Q: The target is a MarR family transcriptional regulator from Halobacterium: MTDRIGSSTNSDDGGFSRPPAVQARGAITTHAEEFALSKREVVERVVSILDDVNEELVRDELDRLEREGEIYLVGEGDSAEVHRT

The starting binder is a nanobody: EVQLVESGGGLVQPGGSLRLSCTTSTSISDFFKVGWYRQAPGKQRELVASIFGNGKAYYADSMKGRFTISRDNARNTVFLEMNNLTTEDTAVYYCNAYLIGDSGGSDDYWGQGTQVTVSS

Here is the predicted structure of the unmutated complex.
Amino acid sequence: MTDRIGSSTNSDDGGFSRPPAVQARGAITTHAEEFALSKREVVERVVSILDDVNEELVRDELDRLEREGEIYLVGEGDSAEVHRT
Amino acid sequence: EVQLVESGGGLVQPGGSLRLSCTTSTSISDFFKVGWYRQAPGKQRELVASIFGNGKAYYADSMKGRFTISRDNARNTVFLEMNNLTTEDTAVYYCNAYLIGDSGGSDDYWGQGTQVTVSS
């Protein structure tokens, strides 16, 4: 089926075909919205949920989201709480 | 078009149990996360439990130990088993399905809700 090639940027595929980094950011933000979790717990949950995601990637995406202002951390190190902005 | 239909709500006495069902019009394996939320009169909607595509489940702290979320891929259904209910569990319960957007944002789909009333 080729009728949608190159014509849509909003494909409704559930996000499972997205790159691992995009999936990791989605998992981080949904957890930050719904729970008050430490950075360690966020990393552990995201790695446990996603197949092609390791701890290093999740930590890189946490740093990216913080730099972009999408999340903020309260505290220091792995015990810091992750919150949605 | 994704549609979610909740069922299984009703009237139950304190200490009783109910099982809620959320049936989706598409495969539930297509969603990143499916969750149950509830809203009591005059209160904000709150998370009850969520289950991810790989079967991992997470619960709001106040529900832990009494409620169980599960999924049946063959029936495109997510369940919420509620035990040892109290009047404080009286609320409309909503099913929510979550899809990841291009930048890690979300598209949410909500059911119409099912009323749970815990009263003696």
């Amino acid at each position: 089926m080729t009728d949608r090639i190159g014509s849509s940027t909003n494909s409704d595929d559930g996000g499972f075909s997205r790159p691992p980094a995009v999936q990791a950011r989605g998992a981080i933000t949904t957890h930050a919205e719904e729970f008050a979790l430490s950075k360690r717990e966020v990393v552990e949950r995201v790695v446990s949920i996603l197949d092609d995601v390791n701890e290093e990637l999740v930590r890189d995406e946490l740093d990216r989201l913080e730099r972009e202002g999408e999340i903020y951390l309260v505290g220091e190190g792995d015990s810091a709480e992750v919150h949605r902005t | 078009e994704v549609q979610l239909v909740e069922s299984g709500g009703g009237l139950v006495q304190p200490g009783g149990s109910l099982r809620l069902s959320c049936t989706t019009s598409t495969s539930i394996s297509d969603f990143f996360k499916v969750g149950w939320y509830r809203q009591a009169p005059g209160k904000q909607r709150e998370l009850v439990a969520s289950i991810f595509g790989n079967g991992k489940a997470y619960y709001a702290d106040s529900m832990k130990g009494r409620f169980t979320i599960s999924r049946d891929n063959a029936r495109n259904t997510v369940f919420l088993e509620m035990n040892n209910l109290t009047t404080e569990d009286t609320a409309v319960y909503y099913c929510n399905a979550y899809l990841i957007g291009d930048s890690g944002g979300s598209d949410d789909y909500w059911g119409q809700g099912t009323q749970v009333t815990v009263s003696s």

A: All structures and binding effects here are computed predictions, with no experimental measurement behind them.

Q: Numbering each chain sequentially, what does leucine in place of the binder's Phe32 do?

A: Phe32, in CDR1, rests against target Phe16, Gly26, Ala27 and Leu50. Predicted affinity increases, and this variant becomes the working design. Leucine keeps Gly26 and Ala27 as the binder shifts, so a smaller hydrophobic group may sit better against this helix.

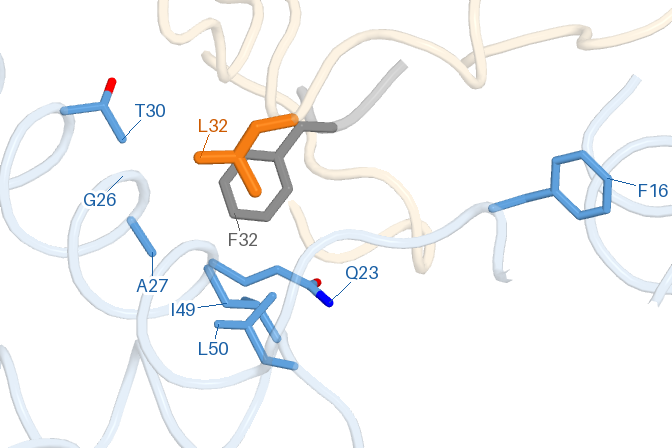
Leucine (orange) in place of Phe32 (gray), with target residues including Phe16, Gly26 and Ala27 in blue. Throughout, dashed lines are the polar contacts of just the one model drawn; the discussion ignores those that don't recur across predictions.

Q: And tyrosine in place of Phe52?

A: This CDR2 ring touches target Thr30, His31 and Ile49. The swap increases predicted affinity and is kept. Tyrosine still meets His31 and Ile49 and adds hydrogen bonds to Thr30 and His31, which probably explain the gain.

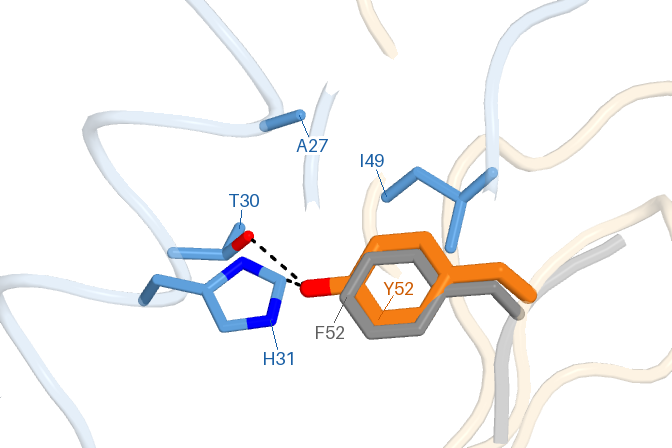
Tyrosine in place of Phe52, with target Thr30, His31 and Ile49.

Q: What about arginine in place of Leu32, glutamine in place of Ser50 and tryptophan in place of Tyr58?

A: Leu32 contacts target Gly26 and Ala27. In CDR2, Ser50 grazes target Glu34, while Tyr58 lies against target Phe35, Arg45 and Ile49 and hydrogen-bonds to Ser48. Predicted affinity decreases sharply, so the swaps are dropped. No reliable pose emerges. Three larger side chains may crowd the interface, but their effects cannot be separated here.

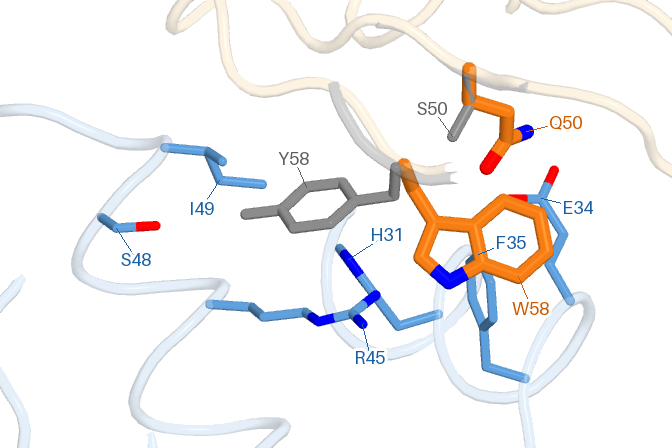
Tryptophan in place of Tyr58 and glutamine in place of Ser50, overlaid on the earlier pose with target Glu34, Phe35 and Ile49.

Q: How does threonine in place of Lys33 fare?

A: Lys33, in CDR1, forms a salt bridge with target Glu34. There is a large decrease in predicted affinity, and lysine stays. Threonine only brushes target Thr30, and the pose moves. Lysine's reach and positive charge both seem to matter.

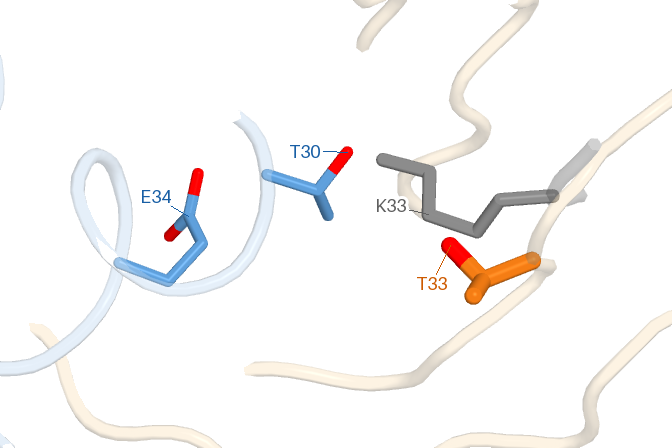
Threonine in place of Lys33, with target Thr30 and Glu34.

Q: Alanine in place of Tyr98?

A: This CDR3 tyrosine covers target Gly26 and Thr30. Predicted affinity decreases, so the working design stands. Alanine makes no lasting contact, probably being too short, and binder Tyr52 loses its hydrogen bond to target Thr30.

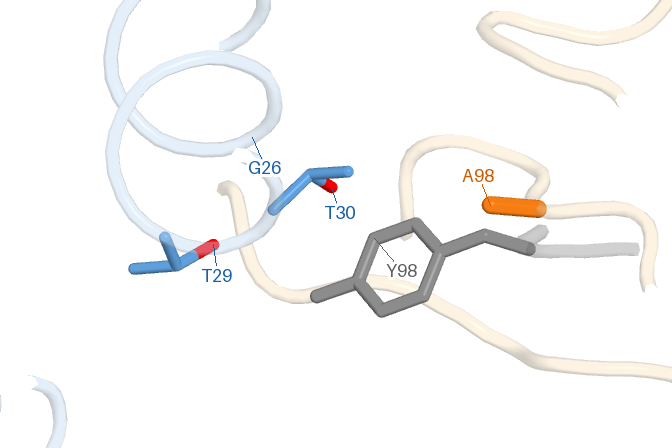
Alanine in place of Tyr98, with target Gly26 and Thr30.

Q: What happens with tryptophan in place of Asp102?

A: Asp102, in CDR3, pairs its charge with target Arg18. Predicted affinity is about unchanged, and the swap is not kept. Tryptophan spreads over target Gly6, Ser7, Ser17, Arg18 and Pro19, perhaps just offsetting the lost salt bridge.

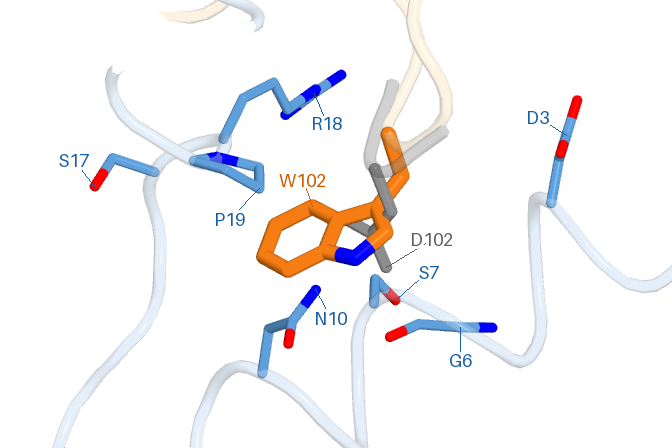
Tryptophan in place of Asp102, with target Ser17, Arg18 and Pro19.

Q: And tyrosine in place of Gly104?

A: This CDR3 glycine only skims target Val22. Predicted affinity holds roughly level, so glycine remains. Tyrosine contacts target Arg25, Leu65 and Glu70 and hydrogen-bonds to Arg64 and Glu68. The contacts do not explain why this brings no gain.

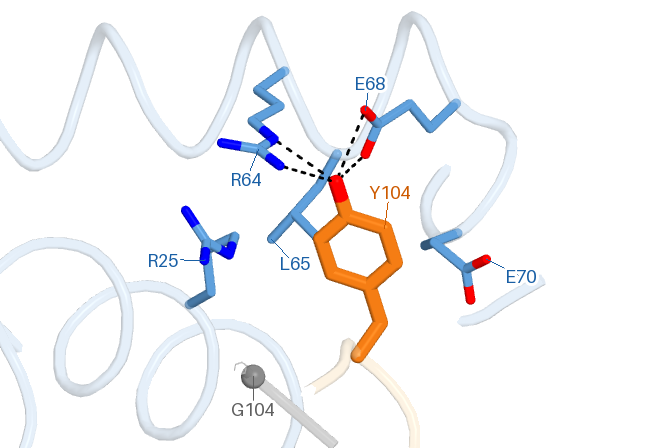
Tyrosine in place of Gly104, with target Arg25, Arg64 and Glu68 and the old binder overlaid on the new pose.

Q: What does histidine in place of Tyr58 do?

A: Tyr58 has its ring against target Phe35, Arg45 and Ile49, plus the hydrogen bond to Ser48. Predicted affinity decreases steeply, and the variant is set aside. Its pose is too uncertain to read, but a more polar ring may suit this largely hydrophobic patch poorly.

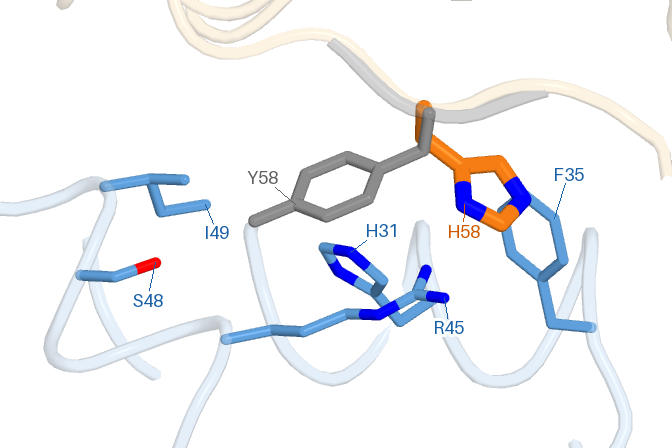
Histidine in place of Tyr58, overlaid on the earlier pose with target Phe35, Arg45 and Ile49.

Q: What about arginine in place of Asp30, phenylalanine in place of Tyr58 and arginine in place of Tyr98?

A: Asp30, in CDR1, has no stable contact, Tyr58 occupies the patch just described, and Tyr98 meets target Gly26 and Thr30. Together the swaps increase predicted affinity, and all three enter the working design. Arg30 also lacks a steady partner. Phe58 gives up the bond to target Ser48 but keeps the patch and adds His31. Arg98 hydrogen-bonds to target Thr30 and forms a salt bridge with Glu33. These gains may outweigh the loss of bonds from binder Tyr52 to target Thr30 and from binder Ile100 and Asp102 to target Arg18, though no single swap can be credited.

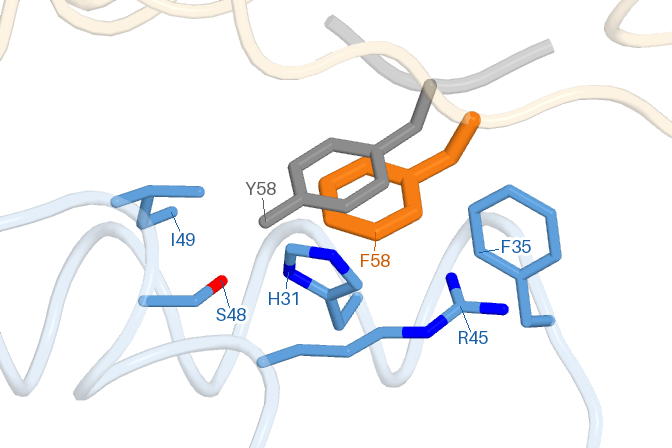
Phenylalanine in place of Tyr58, with target His31, Phe35, Arg45 and Ile49.

Q: Leucine in place of Asp108?

A: Asp108, in CDR3, has no regular partner on the target. Predicted affinity decreases, and aspartate is retained. Leucine finds no partner either, but the pose shifts and binder Ile100 loses its packing against target Val22 and Gln23. Any cause appears indirect.

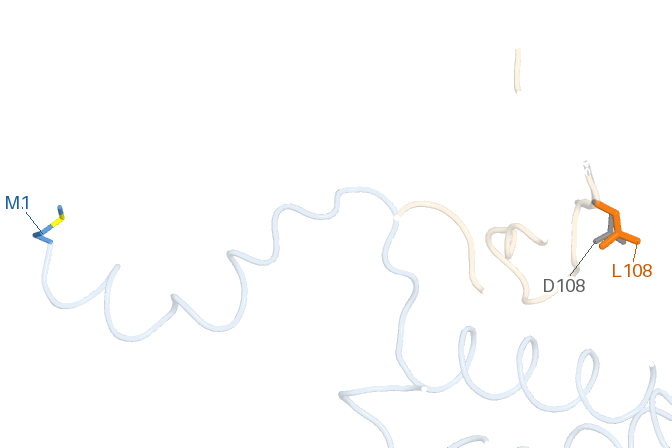
Leucine in place of Asp108, with target Met1.

Q: How about leucine in place of Tyr52?

A: Tyr52 sits against target His31 and Ile49 and hydrogen-bonds to the histidine. The swap greatly decreases predicted affinity and is discarded. There is no dependable pose, but since tyrosine also beats phenylalanine, both ring and hydroxyl probably contribute.

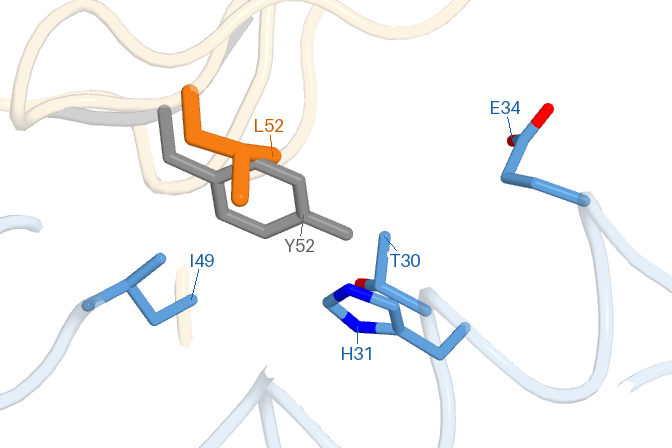
Leucine in place of Tyr52, with target His31 and Ile49.

Q: What of tyrosine in place of Leu99, leucine in place of Ile100 and aspartate in place of Ser103, all in CDR3?

A: Leu99 makes no consistent contact, Ile100 lines target Val22, Gln23 and Gly26, and Ser103 grazes that valine. Predicted affinity hardly moves, and none is carried forward. In a shifted pose, Tyr99 and the Leu100 backbone hydrogen-bond to target Arg18, while Leu100 keeps only Gly26 of the helix contacts. Gains on the target's loop may balance losses on its helix.

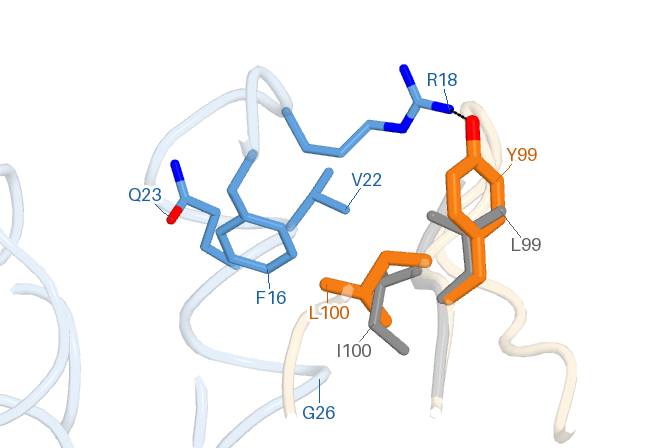
Leucine in place of Ile100 and tyrosine in place of Leu99, with target Arg18 and Gly26 and the old binder overlaid on the new pose.

Q: And serine in place of Asn54?

A: Asn54, in CDR2, hydrogen-bonds to the backbone of target Ser48 and touches Ile49. A decrease in predicted affinity leaves asparagine in the working design. The binder shifts, and serine keeps the Ile49 contact but seems too short for the hydrogen bond.

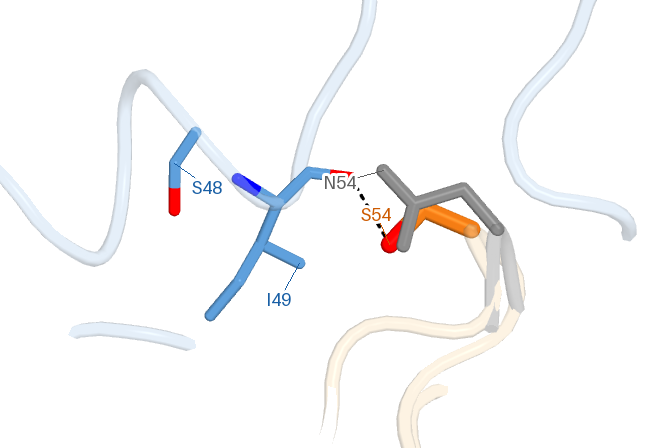
Serine in place of Asn54, with target Ser48 and Ile49 and the old binder overlaid on the new pose.

Q: What about glutamate in place of Phe31, tyrosine in place of Leu32 and tyrosine in place of Gly105?

A: In CDR1, Phe31 brushes target Arg18 and Leu32 meets target Gly26 and Ala27, while Gly105 in CDR3 has no steady partner. Predicted affinity decreases, and the set is dropped. The pose changes, with Glu31 touching target Phe16 and hydrogen-bonding to the backbone of Ser17 and Arg18. Neither tyrosine holds a contact. Losing leucine's fit may contribute, but this variant does not isolate it.

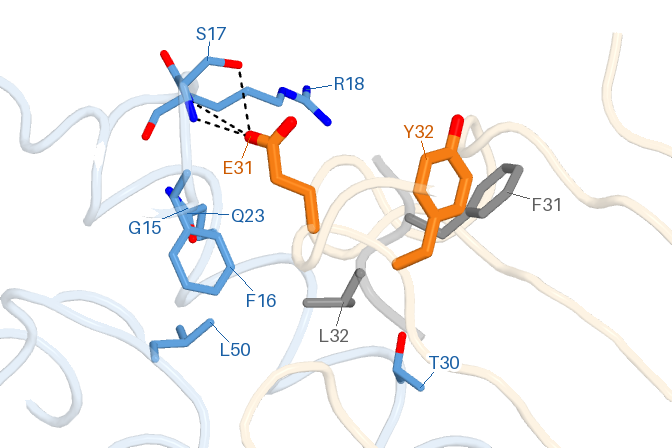
Tyrosine in place of Leu32 and glutamate in place of Phe31, with target Phe16, Ser17 and Arg18.

Q: Asparagine in place of Asp102?

A: In the current working design, Asp102 only skims target Asn10, Ser17, Pro19 and Val22. Predicted affinity stays about the same, and aspartate remains. Asparagine rests on target Pro19. With the salt bridge already gone, the charge probably matters little.

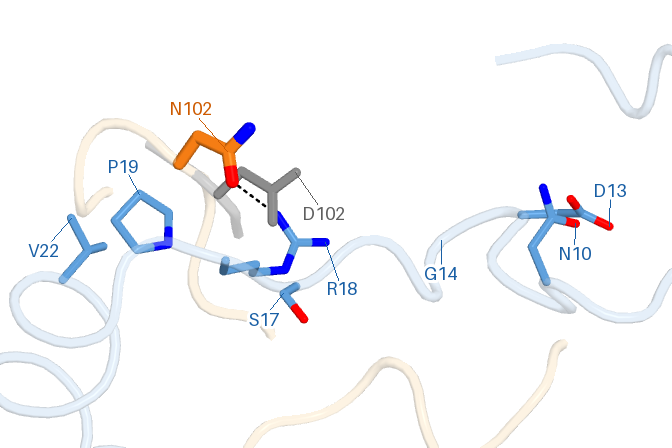
Asparagine in place of Asp102, with target Asn10, Ser17 and Pro19.

Q: What does glycine in place of Phe58 do?

A: Phe58 covers target His31, Phe35, Arg45 and Ile49. Removing the ring decreases predicted affinity, so phenylalanine stays. Glycine scarcely reaches Phe35 and Arg45, and the lost hydrophobic packing is the likely cost.

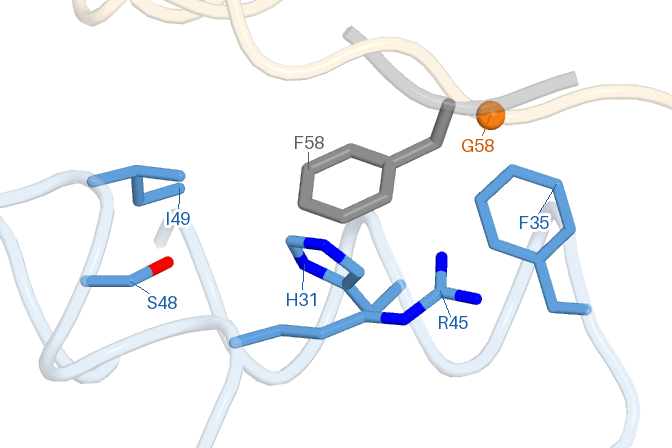
Glycine in place of Phe58, with target His31, Phe35, Arg45 and Ile49.

Q: And arginine in place of Leu32 on its own?

A: Leu32 lies against target Gly26 and Ala27. Predicted affinity decreases by a wide margin, and leucine is kept. In a shifted pose, arginine makes only glancing contact with target Gln23, Gly26, Ala27 and Thr30. A long, charged side chain probably fits this small nonpolar surface poorly.

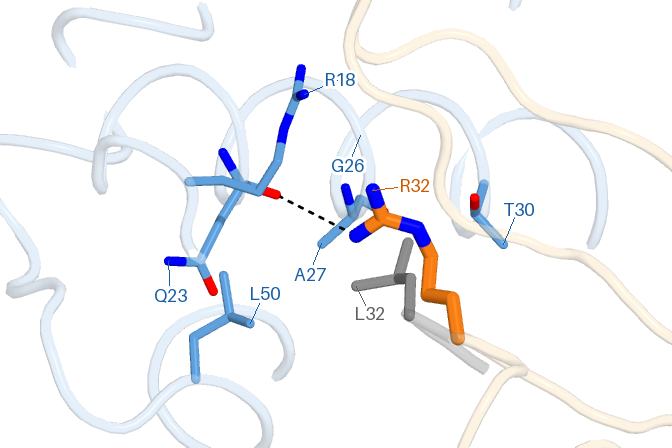
Arginine in place of Leu32, with target Gln23, Gly26, Ala27 and Thr30.

Q: Which design comes out best overall?

A: It is the working design carrying Arg30, Leu32, Tyr52, Phe58 and Arg98: EVQLVESGGGLVQPGGSLRLSCTTSTSISRFLKVGWYRQAPGKQRELVASIYGNGKAFYADSMKGRFTISRDNARNTVFLEMNNLTTEDTAVYYCNARLIGDSGGSDDYWGQGTQVTVSS

Predicted affinity increases greatly over the start, and the interface is modelled with confidence.

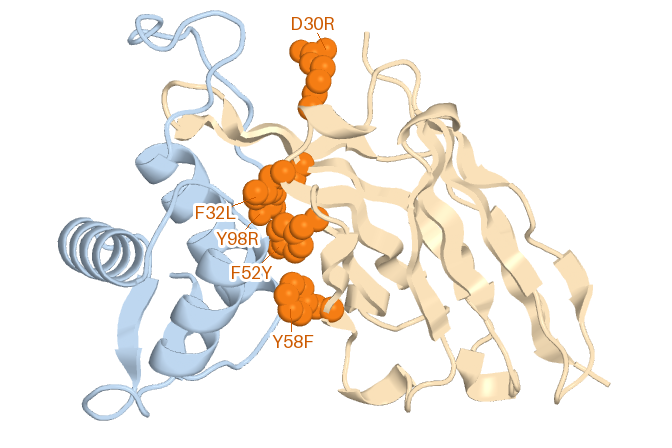
The whole final complex, with the target pale blue, the binder pale orange and the side chains that differ from the start as orange spheres.

Q: What does this target want from a binder?

A: The predictions favor a close fit along its helices: a compact hydrophobic leucine at binder position 32 against target Gly26 and Ala27, tyrosine at 52 bonding to target His31, and phenylalanine or tyrosine at 58 over target Phe35, Arg45 and Ile49. They also favor lysine at 33 for target Glu34, asparagine at 54 for the backbone of target Ser48, and a side chain at 98 long enough to reach target Thr30. Arginine there also pairs with target Glu33, though it appears only alongside other swaps.

The predictions argue against arginine at 32, leucine at 52, histidine at 58, shortening 33, 54 or 98, and stripping the ring from 58. Even leucine at 108, with no steady target contact, is disfavored, while extra contacts from binder positions 102 and 104 bring no clear predicted gain.